Engineer: The target is alanine--glyoxylate transaminase from Actinomycetota: MASTHALANLDYIEENELQHNAQRVGKFLFDGLKELEDRYDVVGEVRGKGLMIGIEMVKDGETKEPHPDGAVQVLEACKEQGLLIGKGGLYGNALRLAPPLIVTEEDAARAIETLDVAFGRVQEGVL

The starting nanobody, numbered sequentially along its chain, is: QVQLQESGGGLVQAGGSLRLSCAASGNLGRILLLGWYRQAPGKEREFVAAILRNGNTGYADSVKGRFTISRDNAKNTVYLQMNSLKPEDTAVYYCASLNQAYWGQGTQVTVSS

Predicted complex (target, then binder):
């Protein structure tokens, strides 16, 4: 049994690696962004839906008042660093990351780092 | 407020191995994402590997399968085990926190053919 998998043709190996890589990239990204929820009061919730991740911007963690200006600030800060993310939601305070925006583990690490800085700016009120 | 110190670089022949260490002066448990980056002469600094506080890891495609990042919170240290080294891995390797506000001074890795 084990020898068959070790000798699998190149196409089979590449297909399995692509599937596992997508799952690992998604989990790596979600785990990092979920930790930002605890770090920043302005991050109300980080949710995953398949490979799509949504981030709710709020004015504070107790009231959960929507922070659409904060979402715009994050989107612009990300754009400055070459990270293009989506924005939406009923109140314009939801950010969205999805493939193909985040493809590699490097993309995920860069996104986590970029968002950490951006959320920090919003929380400190840096203008 | 974390200070980072890299060590373990050196000269090694192609196919060889090195283990880099990144010792943190502050509480490593407060760092969300710690990573290794490298910069070869005349090139931009590039991502190598990162590890989250929960132990989940990410790698650049160029090192995947050859390099392993790990952390030891008790020792306040992150490691980069580099196997099957190639001349293109020659660079100064930097340890950095998530926001990159704290970079180490770097440790030189030179891989000869």

Analyst: All structures and binding effects here are computed estimates, and none has been tested by experiment.

Engineer: The first mutant combines G58R and L98I. In the binder, G58 of CDR2 grazes the target's F28 and E105, while L98 of CDR3 rests against I112, E113 and D116. What happens?

Analyst: Predicted affinity falls sharply, and the starting design remains the incumbent. No reliable pose emerges, so there are no new contacts to interpret. Arginine may be too large for a site occupied by glycine, but the two replacements cannot be separated.

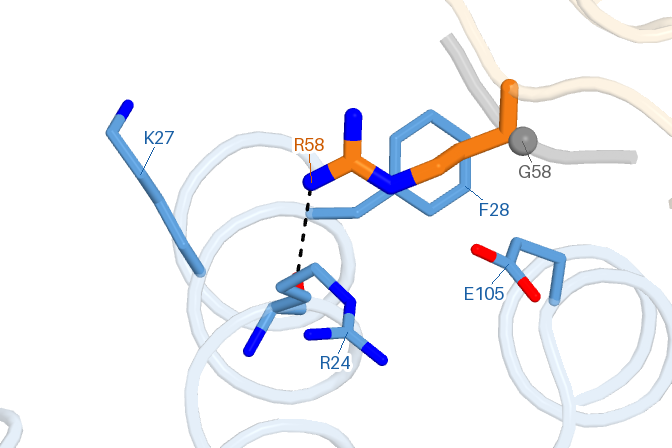
G58R near target R24, K27, F28 and E105, with the old side chain gray, the new one orange and target residues blue. Dashes in these pictures mark polar contacts in a single prediction; the discussion ignores those that don't recur across predictions.

Engineer: What about N56Y with G58Q? The binder's N56, also in CDR2, lies against F28 and hydrogen-bonds to D31.

Analyst: The calculation strongly disfavors the pair and cannot place the binder with confidence. Both replacements add bulk near F28, so crowding is plausible, though unproven.

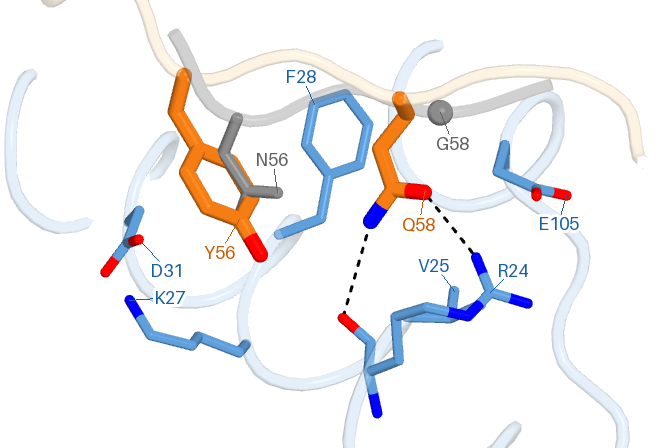
N56Y and G58Q beside target R24, K27, F28, D31 and E105.

Engineer: Next come L32D and G58L. The binder's L32, in CDR1, leans on the target's E35 and L36.

Analyst: The modelled interface deteriorates badly. L58 packs against F28 and E105, but D32 only skims E35. The pose shifts, costing the binder its R53 salt bridge to E35 and its L98 contact with E113. A carboxylate probably suits this greasy, acid-flanked patch poorly, although L58 could also drive the shift.

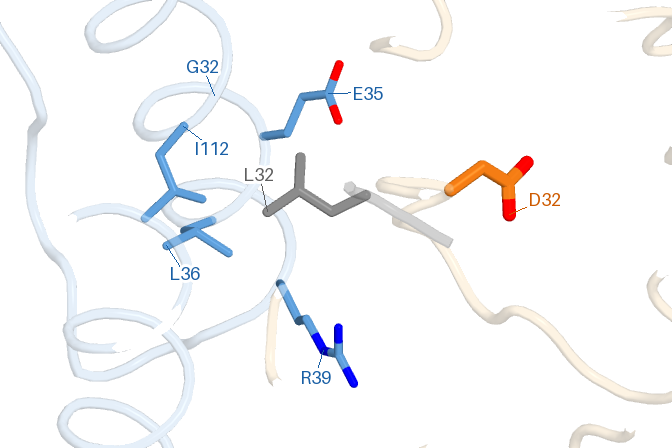
L32D among target G32, E35, L36, R39 and I112.

Engineer: And A50I with G58E? A50, in CDR2, has only glancing contact with the target's F28 and A109.

Analyst: These are expected to reduce affinity greatly, and no dependable pose results. Light contact need not mean spare room: small residues may be what lets the surfaces approach.

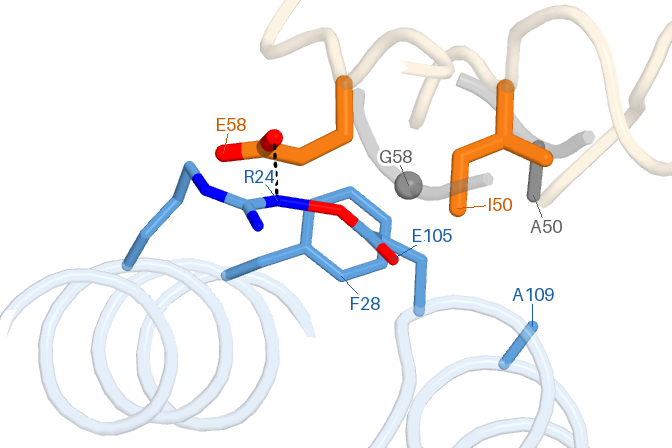
A50I and G58E near target R24, F28, E105 and A109.

Engineer: Suppose G58E accompanies L52M instead. The CDR2 leucine sits against the target's F28, D31 and G32.

Analyst: Again predicted affinity drops steeply, with the binder's placement uncertain. Methionine preserves hydrophobic character, but G58E is common to both mutants, so little can be inferred about M52.

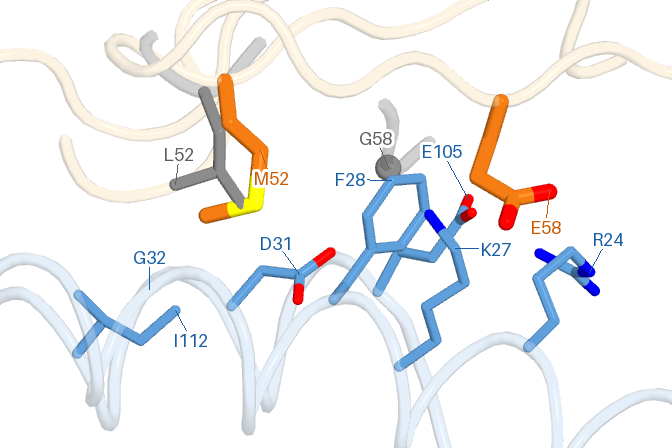
L52M and G58E with target R24, F28, D31, G32 and E105.

Engineer: How does R53N fare alone? That CDR2 arginine forms a salt bridge with the target's E35.

Analyst: Predicted affinity is essentially unchanged, and the incumbent stays. N53 hardly reaches E35, and the binder's N54 loses its hydrogen bond to D31. Meanwhile, L32 gains packing on I112 and D116, and L33 on E113. That may compensate, or the salt bridge may be worth little.

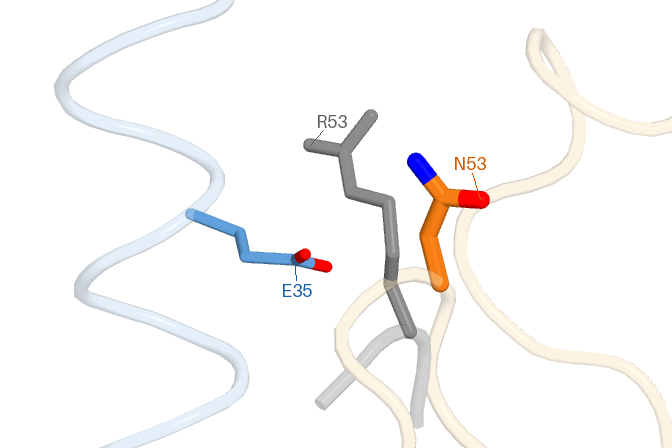
R53N opposite target E35.

Engineer: Now take L52E with Y59Q. L52 has its contacts around F28, and Y59, in CDR2, brushes the target's E105 and E106.

Analyst: This is predicted to diminish binding severely. E52 still meets F28 and D31 and hydrogen-bonds to the backbone of G32, but it brings negative charge close to D31. Repulsion and the cost of burying a carboxylate are likely causes. Q59 retains only faint contact with E105, and its share is unknown.

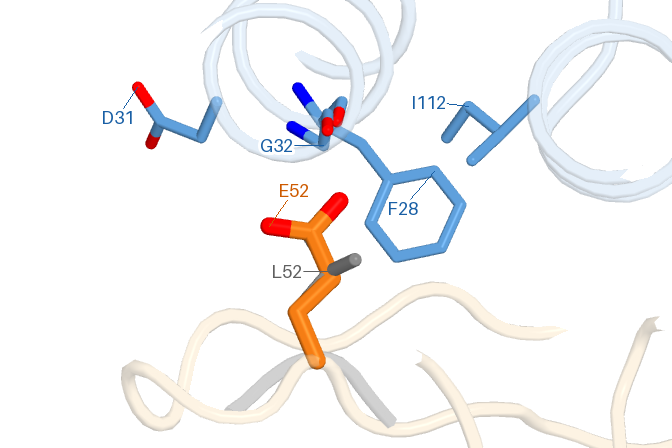
L52E beside target F28, D31, G32 and I112.

Engineer: What of L33M plus G58F? L33, in CDR1, nestles against the target's F28, A109 and I112.

Analyst: The pair is heavily disfavored by the calculation, with no trustworthy pose. Every mutant enlarging position 58 has fared similarly so far, which casts more suspicion on the phenylalanine without clearing the methionine.

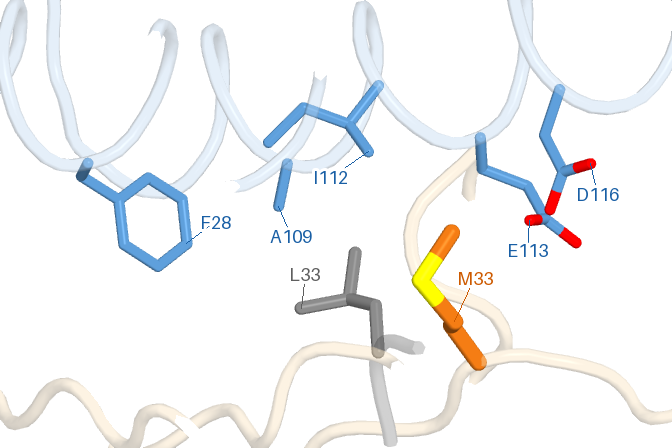
L33M among target F28, A109, I112, E113 and D116.

Engineer: R53N returns, this time with N54G. In the incumbent's CDR2, R53 pairs with E35 and N54 hydrogen-bonds to D31.

Analyst: Predicted affinity rises, and this mutant becomes the incumbent. N53 is again almost clear of E35, but the backbone of G54 now hydrogen-bonds to that glutamate. The binder's L32 adds packing on I112 and D116, and N56 on D31. Since R53N alone is neutral, N54G seems to make the difference in this background, perhaps by letting the loop settle against E35.

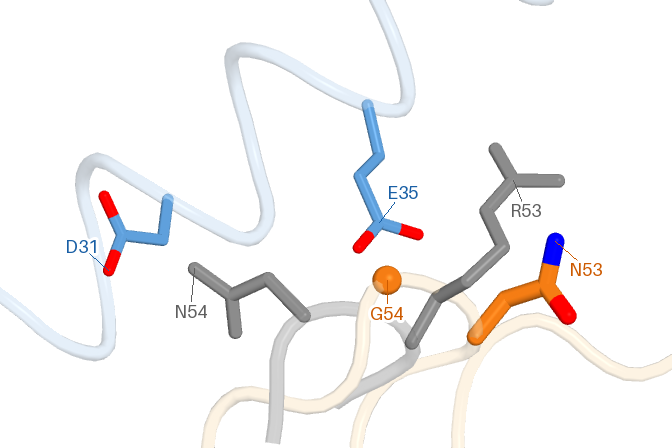
R53N and N54G near target D31 and E35.

Engineer: From there, what does G54R do? The glycine's contact is that backbone bond to E35.

Analyst: The modelled interface improves, so R54 is carried forward. It keeps the backbone bond, lies along E35 and D38, and forms a salt bridge with D38. The binder's L52 also reaches E35, although N99 gives up a backbone hydrogen bond to E113. A long, positive side chain appears to suit this acidic stretch of helix, and the backbone bond evidently does not require glycine.

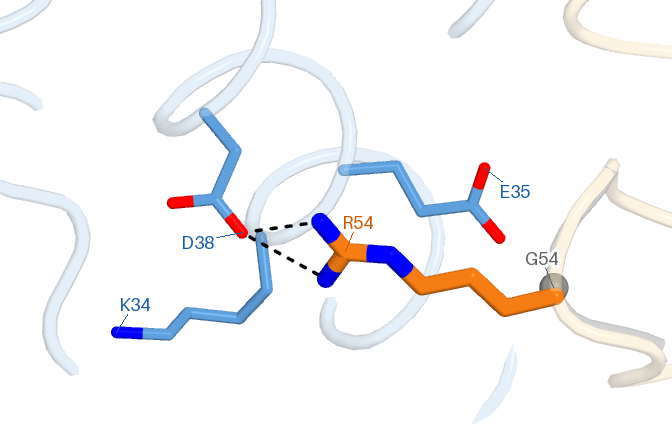
G54R alongside target K34, E35 and D38.

Engineer: What about G58N by itself? The glycine still only grazes F28 and E105.

Analyst: It is expected to reduce affinity by a large margin. N58 packs on both residues, the binder's framework F47 gains E105, and N99 recovers its bond to E113. However, L32 loses D116 and L52 loses E35. Here position 58 is isolated, and the result suggests that even a modest side chain disturbs the fit elsewhere.

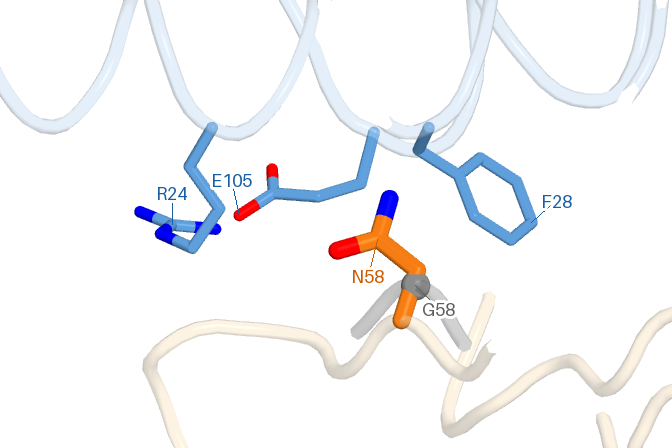
G58N next to target R24, F28 and E105.

Engineer: And L98G? In the incumbent, this CDR3 leucine packs only against the target's E113.

Analyst: The calculation is about indifferent, so the leucine stays. G98 scarcely contacts E113, which suggests that the lost packing contributes little.

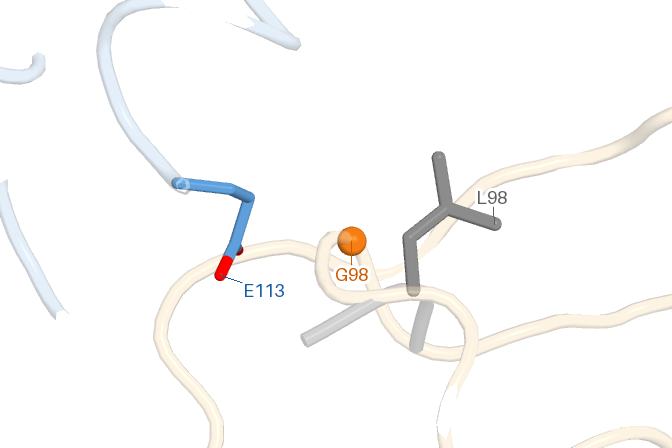
L98G near target E113.

Engineer: Consider N56S with L98P. N56 packs against D31 and hydrogen-bonds to it, while L98 rests on E113.

Analyst: Together they are predicted to boost binding, giving a new incumbent. S56 keeps both interactions with D31, while P98 makes little contact with E113. The binder gains backbone hydrogen bonds from G29 to R39 and from Y59 to E105, and L33 packs on I112, though L52 loses E35. A smaller serine or a stiffer CDR3 might seat the binder better, but neither can take sole credit.

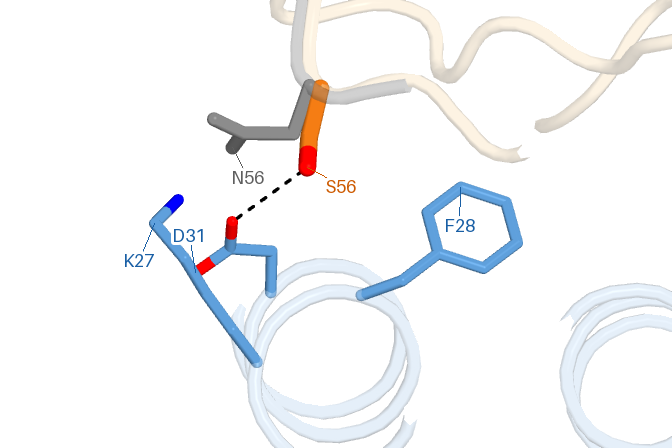
N56S beside target K27, F28 and D31.

Engineer: How does G58Y compare with that design? It replaces the glycine lying lightly against F28 and E105.

Analyst: Predicted affinity falls, and G58 is retained. Y58 packs on R24, F28 and E105, the binder's P98 meets A109 and R110, and N99 bonds to the backbone of R110. Yet L52 leaves I112, and E105 loses both its backbone bond from Y59 and its salt bridge with the framework's K64. As with asparagine, local gains seem to come at the expense of the wider fit.

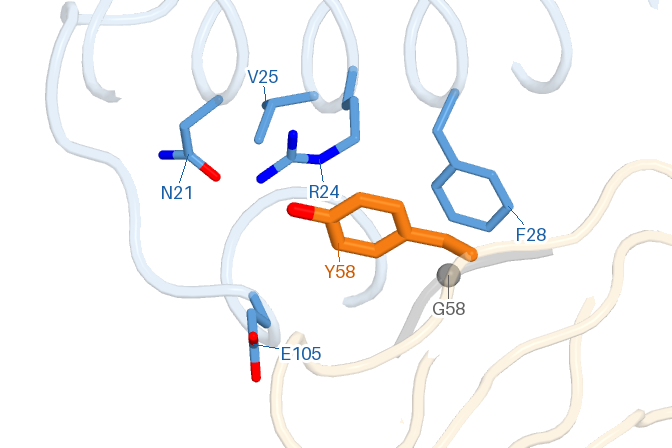
G58Y among target N21, R24, V25, F28 and E105.

Engineer: What about A101R? This CDR3 alanine has no consistent contact with the target.

Analyst: Predicted affinity holds roughly level, and the incumbent stands. R101 finds no steady partner either, so its charge probably goes unused. A hydrogen bond appears between the binder's N99 and the target's T114, without evident benefit.

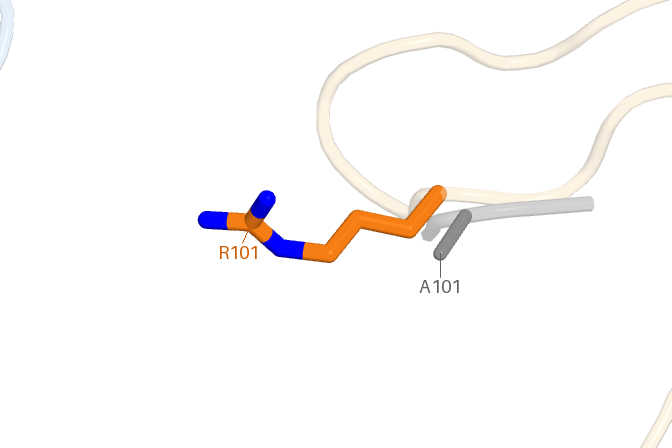
A101R, with no target residue close enough to be drawn.

Engineer: Next are Y59K and P98Y. Y59 bonds to E105 through its backbone, and P98 just brushes E113.

Analyst: The modelled interface neither improves nor deteriorates appreciably, so neither replacement is kept. K59 loses the bond and barely reaches E105, despite their opposite charges, while Y98 gains a backbone bond to E113. The binder's L52 trades I112 for E35. These exchanges may simply cancel.

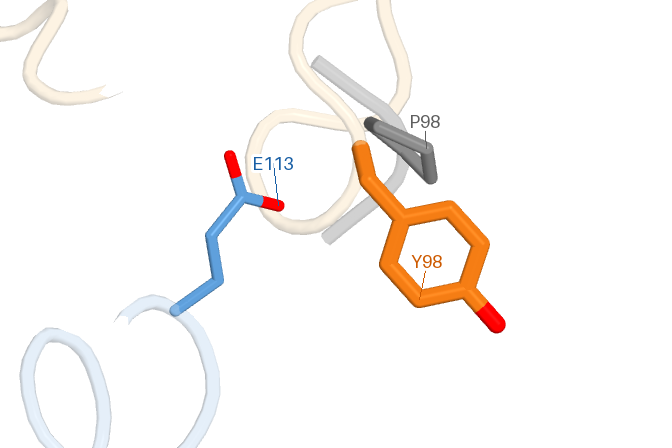
P98Y near target E113.

Engineer: And R54G with S56N? R54 has its backbone bond to E35, packing along E35 and D38, and the D38 salt bridge. S56 packs on D31 and hydrogen-bonds to it.

Analyst: The calculation disfavors this double reversal. G54 keeps the backbone bond but loses the packing and salt bridge, whereas N56 engages D31 much as serine does. Losing arginine is the likelier cause, consistent with the earlier result for G54R alone, though a contribution from position 56 remains possible.

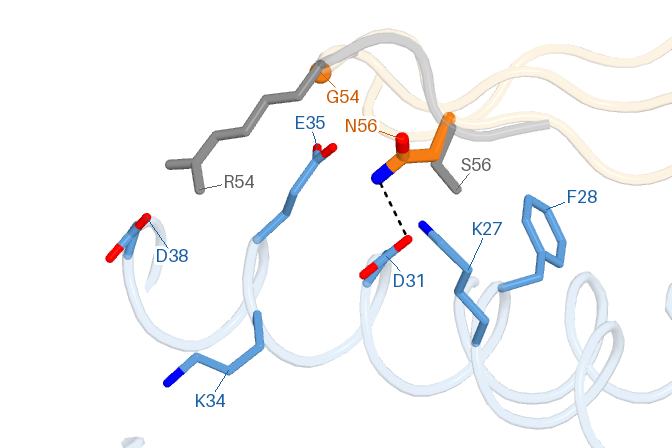
R54G and S56N with target K27, F28, D31, E35 and D38.

Engineer: Which design is best overall?

Analyst: The incumbent carrying R53N, N54R, N56S and L98P relative to the start. Its predicted affinity is far higher, and its interface is modelled with confidence.

Its sequence is: QVQLQESGGGLVQAGGSLRLSCAASGNLGRILLLGWYRQAPGKEREFVAAILNRGSTGYADSVKGRFTISRDNAKNTVYLQMNSLKPEDTAVYYCASPNQAYWGQGTQVTVSS

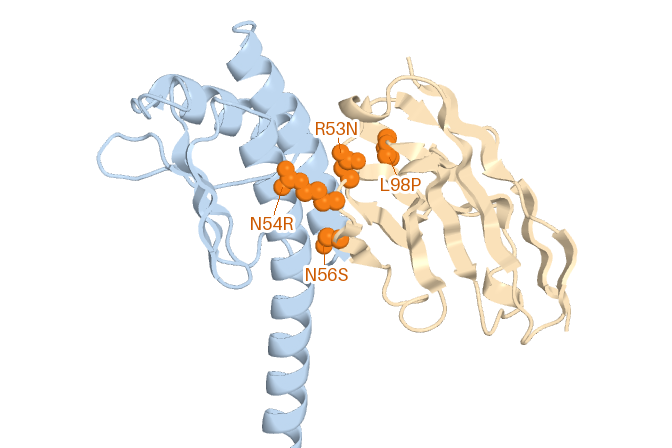
The whole final complex, with the target pale blue, the binder pale orange and side chains that differ from the start as orange spheres.

Engineer: What does this target want from a binder?

Analyst: The predictions favor hydrophobic packing on its helices, bordered by polar contacts. Binder leucines 32, 33 and 52 together cover the target's F28, L36, A109 and I112. Position 54 favors arginine, which bonds to E35 through its backbone and pairs with D38, while a small polar residue at 56 serves D31. The backbones of binder G29 and R30 hold R39, and those contacts are joined by Y59 and K64 at E105, F47 at E106, and S97 and N99 at E113.

The clearest thing to avoid is a side chain at 58, since every mutant replacing that glycine is disfavored. Acidic residues at 32 and 52 also look unsuitable, although each appears only alongside another replacement. Positions 53, 98 and 101 seem more tolerant. Added contacts alone are a poor guide, because the calculation favors them here when the surrounding fit survives.